Researcher: The surface this antibody Fv covers is a helical face and a neighbouring strand of a DUF1652 domain-containing protein from Pseudomonas.

The target sequence is MMTISFQEARQIIELSFVPLACECKEEEQGITVRLFHAQSGEPQLVVTAIAPERYASIRAISQLVLEIRQELSVAKLRKQMSYSL

The starting design is VH: EVQLLESGGGLVQPGGSLRLSCAASGFRFFLYKMSWVRQAPGKGLEWVSSIGPLGSFKYYADSVKGRFTISRDNSKNTLYLQMNSLRAEDTAVYYCARDDGDDGWWSFYFDVWGQGTTVTVSS VL: QAVLTQPASLSASPGASASLTCTLRSGISVGGYHIYWYQQKPGSPPQYLLRYKSDSDKQQGSGVPSRFSGSKDASANAGILLISGLQSEDEADYYCMIGHNGVHVFGGGTKLTVL

Predicted complex (target, then binder):
């Protein structure tokens, strides 16, 4: 199994959410991925404590990106429902 | 009516295991982060663990990492906490809480709480 | 040093006001955080009261009377819960909380006695 470096993983992850801006920061417990609107800086989603095995390969990163995109969709739906009630 | 109902507490020896459950009703469970918060007898509140709405992202207090596992089953509207290698300091009332924050997934307030389930770890 | 510090107890008379403080540790600025407040009566789970970051970014919990309000004292690096017009039912434990990226920290709690 090939593993990739954090710097290689960061490059892939940060490009995976265009047009949203993405910051991928290495921390003691793994990484934090922060998504925000590029122009306004308005935060959209923050995911912390992502374990190294979740970004150690291209396949792992593809699954991680999919899961983050799913979380973004849920966040949008929840926000829409708060206007309803 | 929005409700959270915990179960699964009990008396267990040190090193033992318990699985807590929290049944949710009255809201779209899959839209919300969920958390476990505990309170030792006569003590304050301590956050234990949180899980994202779809179960893909999980967070733990340092005191429980490696011993506790949070999970959820959105088809059953149920949150779980698997507690292994229990210690006397894990003795507490365990509350299930819904995290209904503002503006996406980084908000951190617990707007709905369950009644709690008591875990006693004692020889 | 604890991240959030609250006085262990506070007493006030019916009809008066109580000011409950939640002081952040040196190195963490109160200005950057929502301060969340919870009330807990004996034998009951905690209940969400309100959050406060600024006058333009605050929220009252559902059903929470307007006599409960939040503010900050920047010079003391503290969040403040103000309870005006104290009633006997306000006698409870009060907890502050901050959160950041999945990490939640509670203060130690203040027991408010209404005498």
């Amino acid at each position: 199994m090939m593993t990739i470096s954090f710097q290689e993983a960061r490059q892939i992850i940060e490009l995976s959410f265009v047009p949203l801006a993405c910051e991928c920061k290495e921390e003691e417990q793994g990484i934090t991925v922060r998504l925000f609107h590029a122009q306004s800086g308005e935060p959209q989603l923050v995911v912390t404590a992502i374990a190294p095995e979740r970004y150690a390969s291209i396949r792992a990163i593809s699954q991680l990106v999919l899961e983050i995109r799913q979380e973004l969709s849920v966040a949008k739906l929840r926000k829409q429902m708060s206007y309803s009630l | 009516e929005v409700q959270l109902l915990e179960s699964g507490g009990g008396l267990v020896q040190p090193g033992g295991s318990l699985r807590l459950s929290c049944a949710a009703s009255g809201f779209r469970f899959f839209l919300y982060k969920m958390s476990w918060v505990r309170q030792a007898p006569g003590k304050g509140l301590e956050w234990v663990s949180s899980i994202g709405p779809l179960g893909s992202f999980k967070y733990y207090a340092d005191s429980v990492k490696g011993r506790f596992t949070i999970s959820r089953d959105n088809s059953k509207n149920t949150l779980y906490l698997q507690m292994n290698s229990l210690r006397a300091e894990d003795t507490a009332v365990y509350y299930c809480a819904r995290d209904d924050g503002d503006d996406g997934w980084w908000s951190f307030y617990f707007d709905v709480w369950g009644q709690g389930t008591t875990v006693t770890v004692s020889s | 040093q604890a991240v959030l510090t609250q006085p262990a107890s506070l007493s006030a008379s019916p009809g008066a006001s109580a000011s409950l403080t939640c002081t952040l540790r040196s190195g963490i600025s109160v200005g950057g955080y929502h301060i969340y407040w919870y009330q807990q009566k004996p034998g009951s789970p905690p209940q969400y009261l309100l959050r406060y970051k600024s006058d333009s970014d605050k929220q009252q919990g559902s059903g929470v009377p307007s006599r409960f309000s939040g503010s900050k004292d920047a010079s003391a690096n503290a969040g403040i819960l103000l309870i005006s017009g104290l009633q006997s039912e306000d006698e409870a434990d009060y907890y502050c909380m901050i959160g950041h990226n999945g990490v939640h920290v509670f203060g130690g709690g203040t027991k408010l006695t209404v005498l």

Modeller: The structures and outcomes here are all computed predictions about the interface, not measurements. H: and L: mark the binder's heavy and light chains, and target residues have no prefix. Numbering runs sequentially along each chain.

Researcher: What does H:p.Tyr59Arg do in CDR-H2?

Modeller: It comes out behind the starting design. The tyrosine rests against Ala49, whereas arginine hydrogen-bonds to Thr48. Nearby, H:Ser56 and H:Phe57 both lose contact with Arg54, which may outweigh the new bonds.

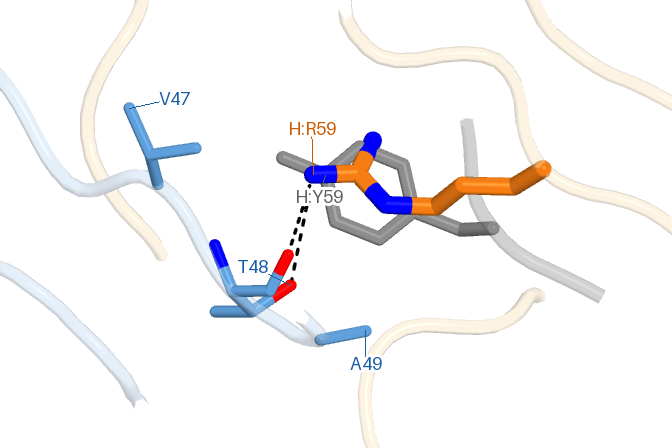
H:p.Tyr59Arg beside Val47, Thr48 and Ala49, with the old side chain gray, the new one orange and target residues blue. Here and below, any dashes link polar atoms that lie close in one sampled model; only those that persist from model to model count as bonds in the text.

Researcher: And H:p.Arg28Lys, in CDR-H1?

Modeller: The prediction is about level, so the starting design remains the current lead. Both long, positive side chains lie against Met81, and either seems adequate there.

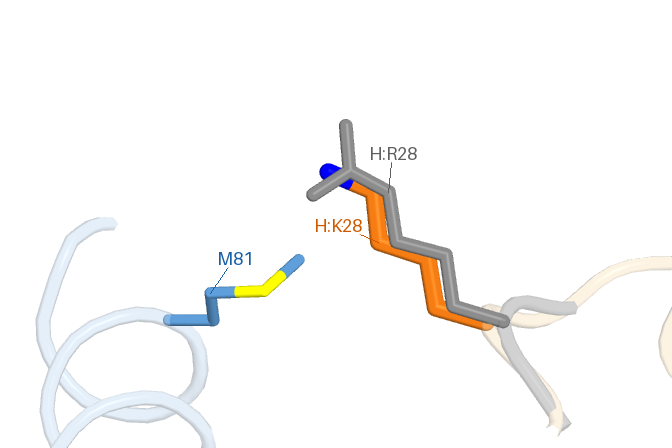
H:p.Arg28Lys beside Met81.

Researcher: What about H:p.Phe30Lys in CDR-H1 with H:p.Phe57Tyr in CDR-H2?

Modeller: That mutant falls far behind. In the current lead, H:Phe30 touches Leu77, while H:Phe57 nestles among Val47, Arg54, Leu64, Glu67, Ile68 and Glu71. Both mutations bring polar groups to hydrophobic contacts, a plausible cost, but the mutant cannot be placed reliably on the target and neither can be singled out.

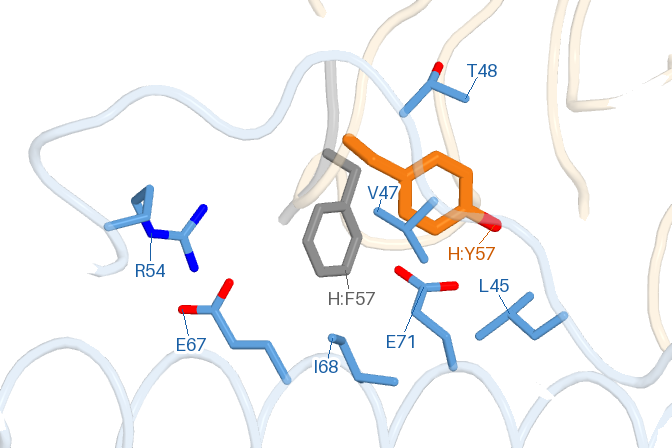
H:p.Phe57Tyr with Val47, Arg54, Glu67, Ile68 and Glu71.

Researcher: How do H:p.Leu31Glu and H:p.Leu54Lys fare, in those same loops?

Modeller: Together they land far behind. The leucines cover the target helix, H:Leu31 at Leu77 and Arg78, and H:Leu54 at Gln70 and Val74. Charged groups probably cover it poorly, though there is no dependable binding geometry to show their contacts.

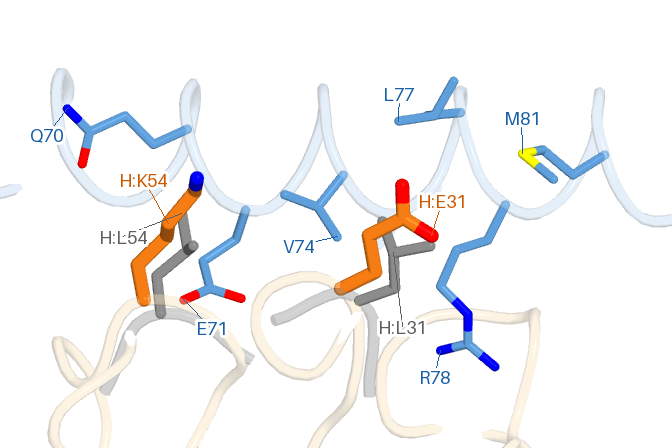
H:p.Leu31Glu and H:p.Leu54Lys with Gln70, Val74, Leu77 and Arg78.

Researcher: And H:p.Phe57Val alone?

Modeller: This single mutation puts the design far behind, with its placement on the target uncertain. Valine is hydrophobic but presumably too short to fill the space that phenylalanine occupies between Val47 on the strand and Leu64 and Ile68 on the helix.

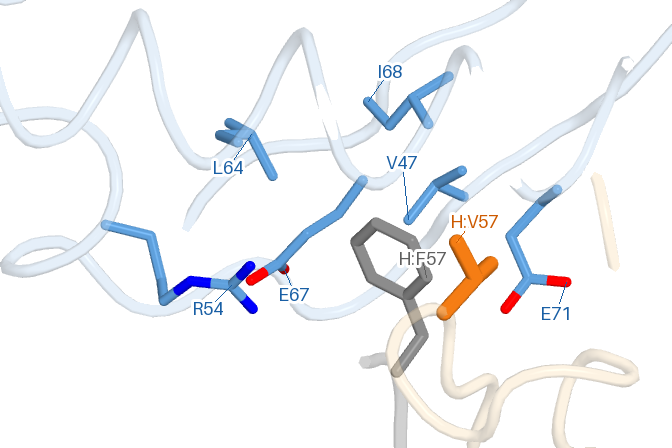
H:p.Phe57Val with Val47, Leu64 and Ile68.

Researcher: In CDR-H3, what happens with H:p.Trp105Leu?

Modeller: It comes out ahead and becomes the current lead. Tryptophan lies against Leu45 and Glu71; leucine meets Val46 instead, and H:Leu54 gains contact with Glu71. The smaller hydrophobic side chain may let the loop settle more comfortably along the strand.

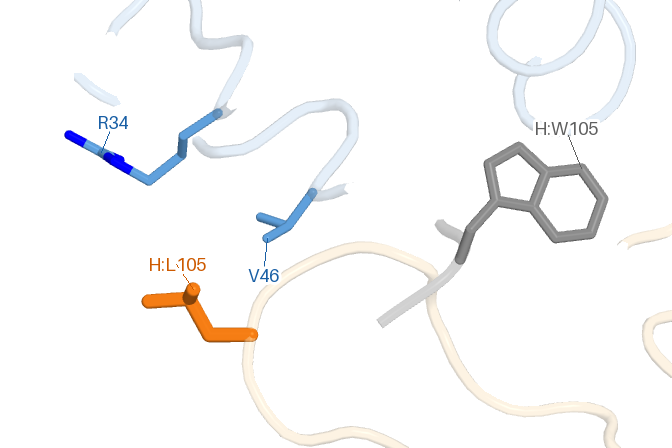
H:p.Trp105Leu near Arg34 and Val46, with the old binder laid onto the new pose.

Researcher: What about adding H:p.Gly104Ser and H:p.Trp106Glu on either side?

Modeller: The pair moves ahead, and both are carried forward. Glycine only grazes Val46, while serine sits against Pro43 and Gln44. H:Trp106 has no consistent partner once H:Leu105 is present, but glutamate contacts Val46 and Thr48 and forms a salt bridge with Arg34. Either mutation could account for the gain.

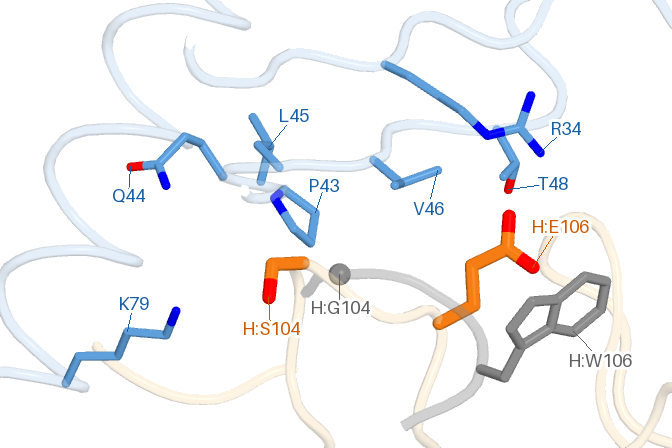
H:p.Gly104Ser and H:p.Trp106Glu with Arg34, Pro43, Gln44, Val46 and Thr48.

Researcher: Back in CDR-H2, what does H:p.Ser56Ala do?

Modeller: It roughly ties with the current lead and is not kept. Alanine preserves the contact with Glu67 and the backbone hydrogen bond to Arg54, so the hydroxyl appears dispensable.

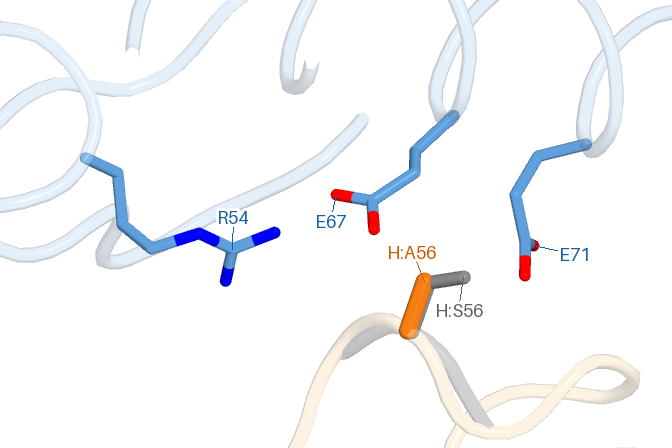
H:p.Ser56Ala with Arg54, Glu67 and Glu71.

Researcher: And H:p.Leu31Gln with H:p.Asp102Glu in CDR-H3 and L:p.Asn101Ser in CDR-L3?

Modeller: The prediction puts that mutant far behind. H:Gln31 keeps Arg78 but trades Leu77 for Val74, and H:Glu102, like the aspartate, only skims Arg78. L:Ser101 lacks the asparagine's hydrogen bonds to Glu27, Thr32 and the Ala49 backbone. The salt bridge from H:Glu106 to Arg34 also disappears, so several losses may share the blame.

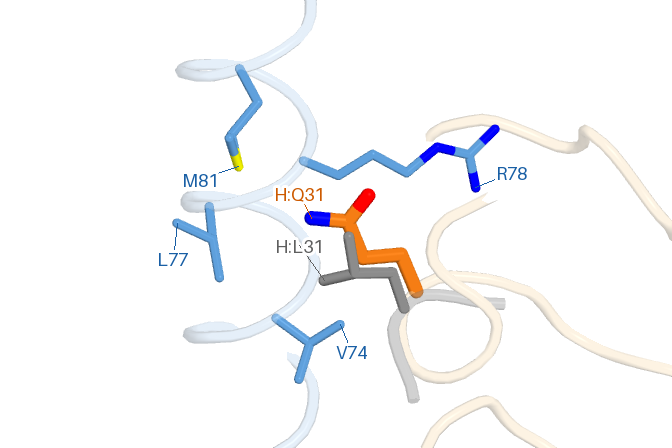
H:p.Leu31Gln with Val74, Leu77, Arg78 and Met81.

Researcher: What about H:p.Gly52Ser in CDR-H2, together with H:p.Asp102Thr and L:p.Asn101Lys?

Modeller: This combination comes out ahead, and all three join the current lead. Where glycine hardly reaches Glu71, H:Ser52 hydrogen-bonds to it, and the backbones of H:Leu54 and H:Ser56 now do too. Such a cluster of donors suits a carboxylate. H:Thr102 rests against Arg78 and Lys79, which aspartate only brushes. L:Lys101 gives up the asparagine's hydrogen bonds, so these seem not to be essential. The heavy-chain contacts may explain the gain, but no mutation is isolated.

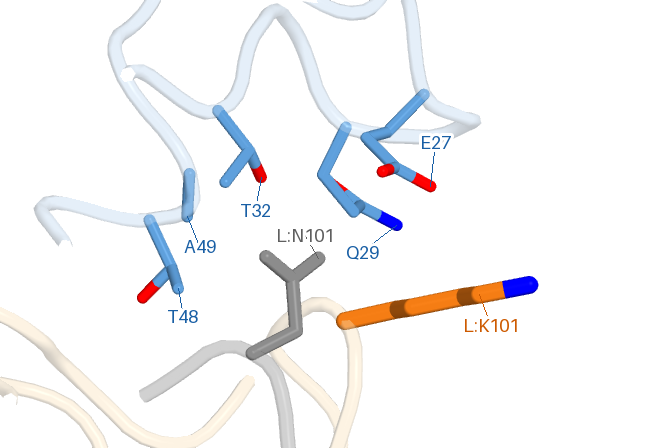
L:p.Asn101Lys with Glu27, Thr32 and Ala49.

Researcher: How does L:p.Ser29Asn fare in CDR-L1?

Modeller: It is about even, and the current lead stands. Neither side chain makes lasting contact with the target, which probably explains why.

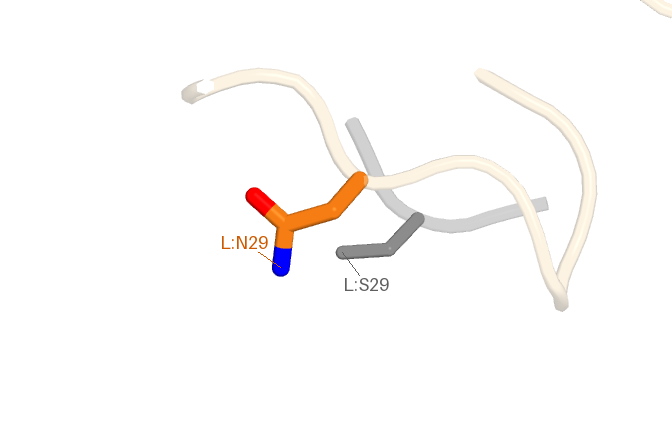
L:p.Ser29Asn, with no target residue close enough to draw.

Researcher: And L:p.Ser29Asn combined with H:p.Ser56Ala?

Modeller: Again the result is about level, and neither is kept. L:Asn29 still has no regular partner. H:Ala56 loses the serine's side-chain hydrogen bond to Glu71 but retains the backbone bonds to Arg54 and Glu71, which appear to suffice.

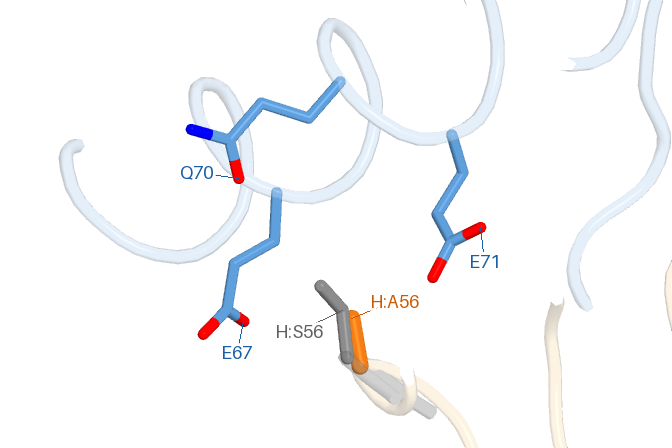
H:p.Ser56Ala with Glu67, Gln70 and Glu71.

Researcher: What does H:p.Phe57Tyr do by itself?

Modeller: It comes out behind the current lead. The ring keeps most of its neighbours but loses Arg54, as does the backbone of H:Ser56. The added hydroxyl seems to fit poorly in this largely hydrophobic pocket.

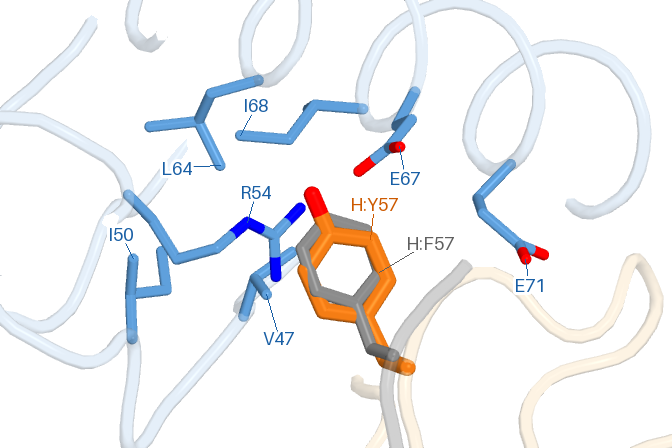
H:p.Phe57Tyr with Val47, Arg54, Leu64 and Ile68.

Researcher: And H:p.Ser56Ala paired with H:p.Leu105Gly?

Modeller: That pair drops behind. H:Leu105 touches Val47 and makes a backbone-to-backbone hydrogen bond with Val46, while glycine scarcely reaches the strand. H:Ala56 loses the hydroxyl's bond to Glu71, and both it and H:Phe57 lose Arg54. Since alanine is tolerated in the earlier mutants, the flexible glycine is the likelier cause, though a joint effect is possible.

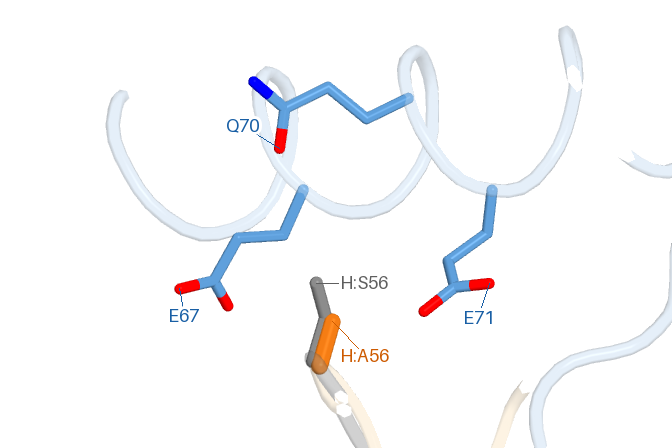
H:p.Ser56Ala beside Glu67, Gln70 and Glu71.

Researcher: What happens with H:p.Ser104Trp?

Modeller: It finishes roughly level, so serine stays. In the current lead, serine only brushes Val46, whereas tryptophan lies against Leu45. There appears to be room for bulk, but little reward for it.

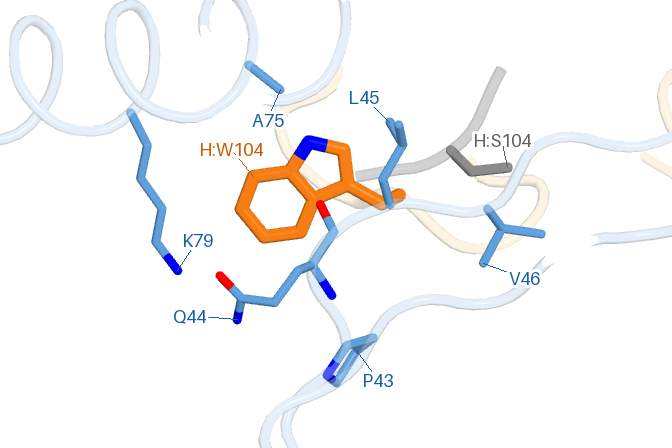
H:p.Ser104Trp with Pro43, Gln44, Leu45 and Val46.

Researcher: And H:p.Gly55Arg with H:p.Ser56Asn, in CDR-H2?

Modeller: They come out neither ahead nor behind, and are not carried forward. Arginine loses the glycine's backbone bond to Glu71. Asparagine keeps the serine's bonds to Glu71 and adds one to Gln70, but it and H:Phe57 lose Arg54. Gains and losses may cancel.

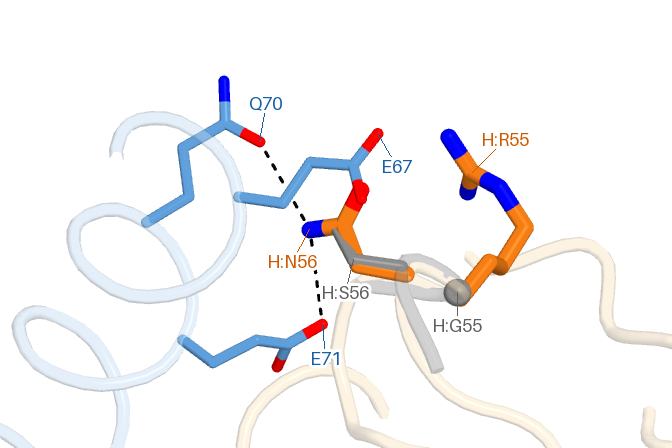
H:p.Gly55Arg and H:p.Ser56Asn with Glu67, Gln70 and Glu71.

Researcher: Which design is best overall?

Modeller: The one carrying H:p.Gly52Ser, H:p.Asp102Thr, H:p.Gly104Ser, H:p.Trp105Leu, H:p.Trp106Glu and L:p.Asn101Lys. It comes out far ahead of the start, with a confidently predicted interface.

Its sequence is VH: EVQLLESGGGLVQPGGSLRLSCAASGFRFFLYKMSWVRQAPGKGLEWVSSISPLGSFKYYADSVKGRFTISRDNSKNTLYLQMNSLRAEDTAVYYCARDDGTDSLESFYFDVWGQGTTVTVSS VL: QAVLTQPASLSASPGASASLTCTLRSGISVGGYHIYWYQQKPGSPPQYLLRYKSDSDKQQGSGVPSRFSGSKDASANAGILLISGLQSEDEADYYCMIGHKGVHVFGGGTKLTVL

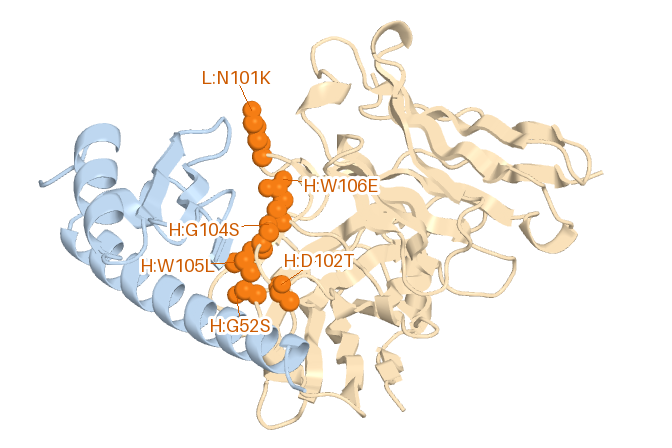
The whole final complex, with the target pale blue, the binder pale orange and side chains that differ from the start as orange spheres.

Researcher: So what does this target want from a binder?

Modeller: The predictions favor a heavy-chain interface with phenylalanine at H:57, between strand and helix, and hydrophobic cover from H:Phe30, H:Leu31 and H:Leu54 around Val74 and Leu77. Along the strand, they prefer leucine at H:105 to tryptophan, and probably to glycine.

They also favor hydrogen-bond donors around Glu71, from H:Ser52 and the CDR-H2 backbone, with H:Asp100 pairing with Arg78 and H:Thr102 alongside. H:Glu106 touches Thr48, though its salt bridge to Arg34 is not among the final contacts. Support for H:30, H:31, H:52, H:54, H:102 and H:106 comes from combined mutations, and for H:Asp100 from its contacts alone.

H:28, H:56, H:104 and L:29 tolerate some change. The predictions argue against valine or tyrosine at H:57, arginine at H:59, and combinations that put charged or polar side chains on the hydrophobic helix contacts.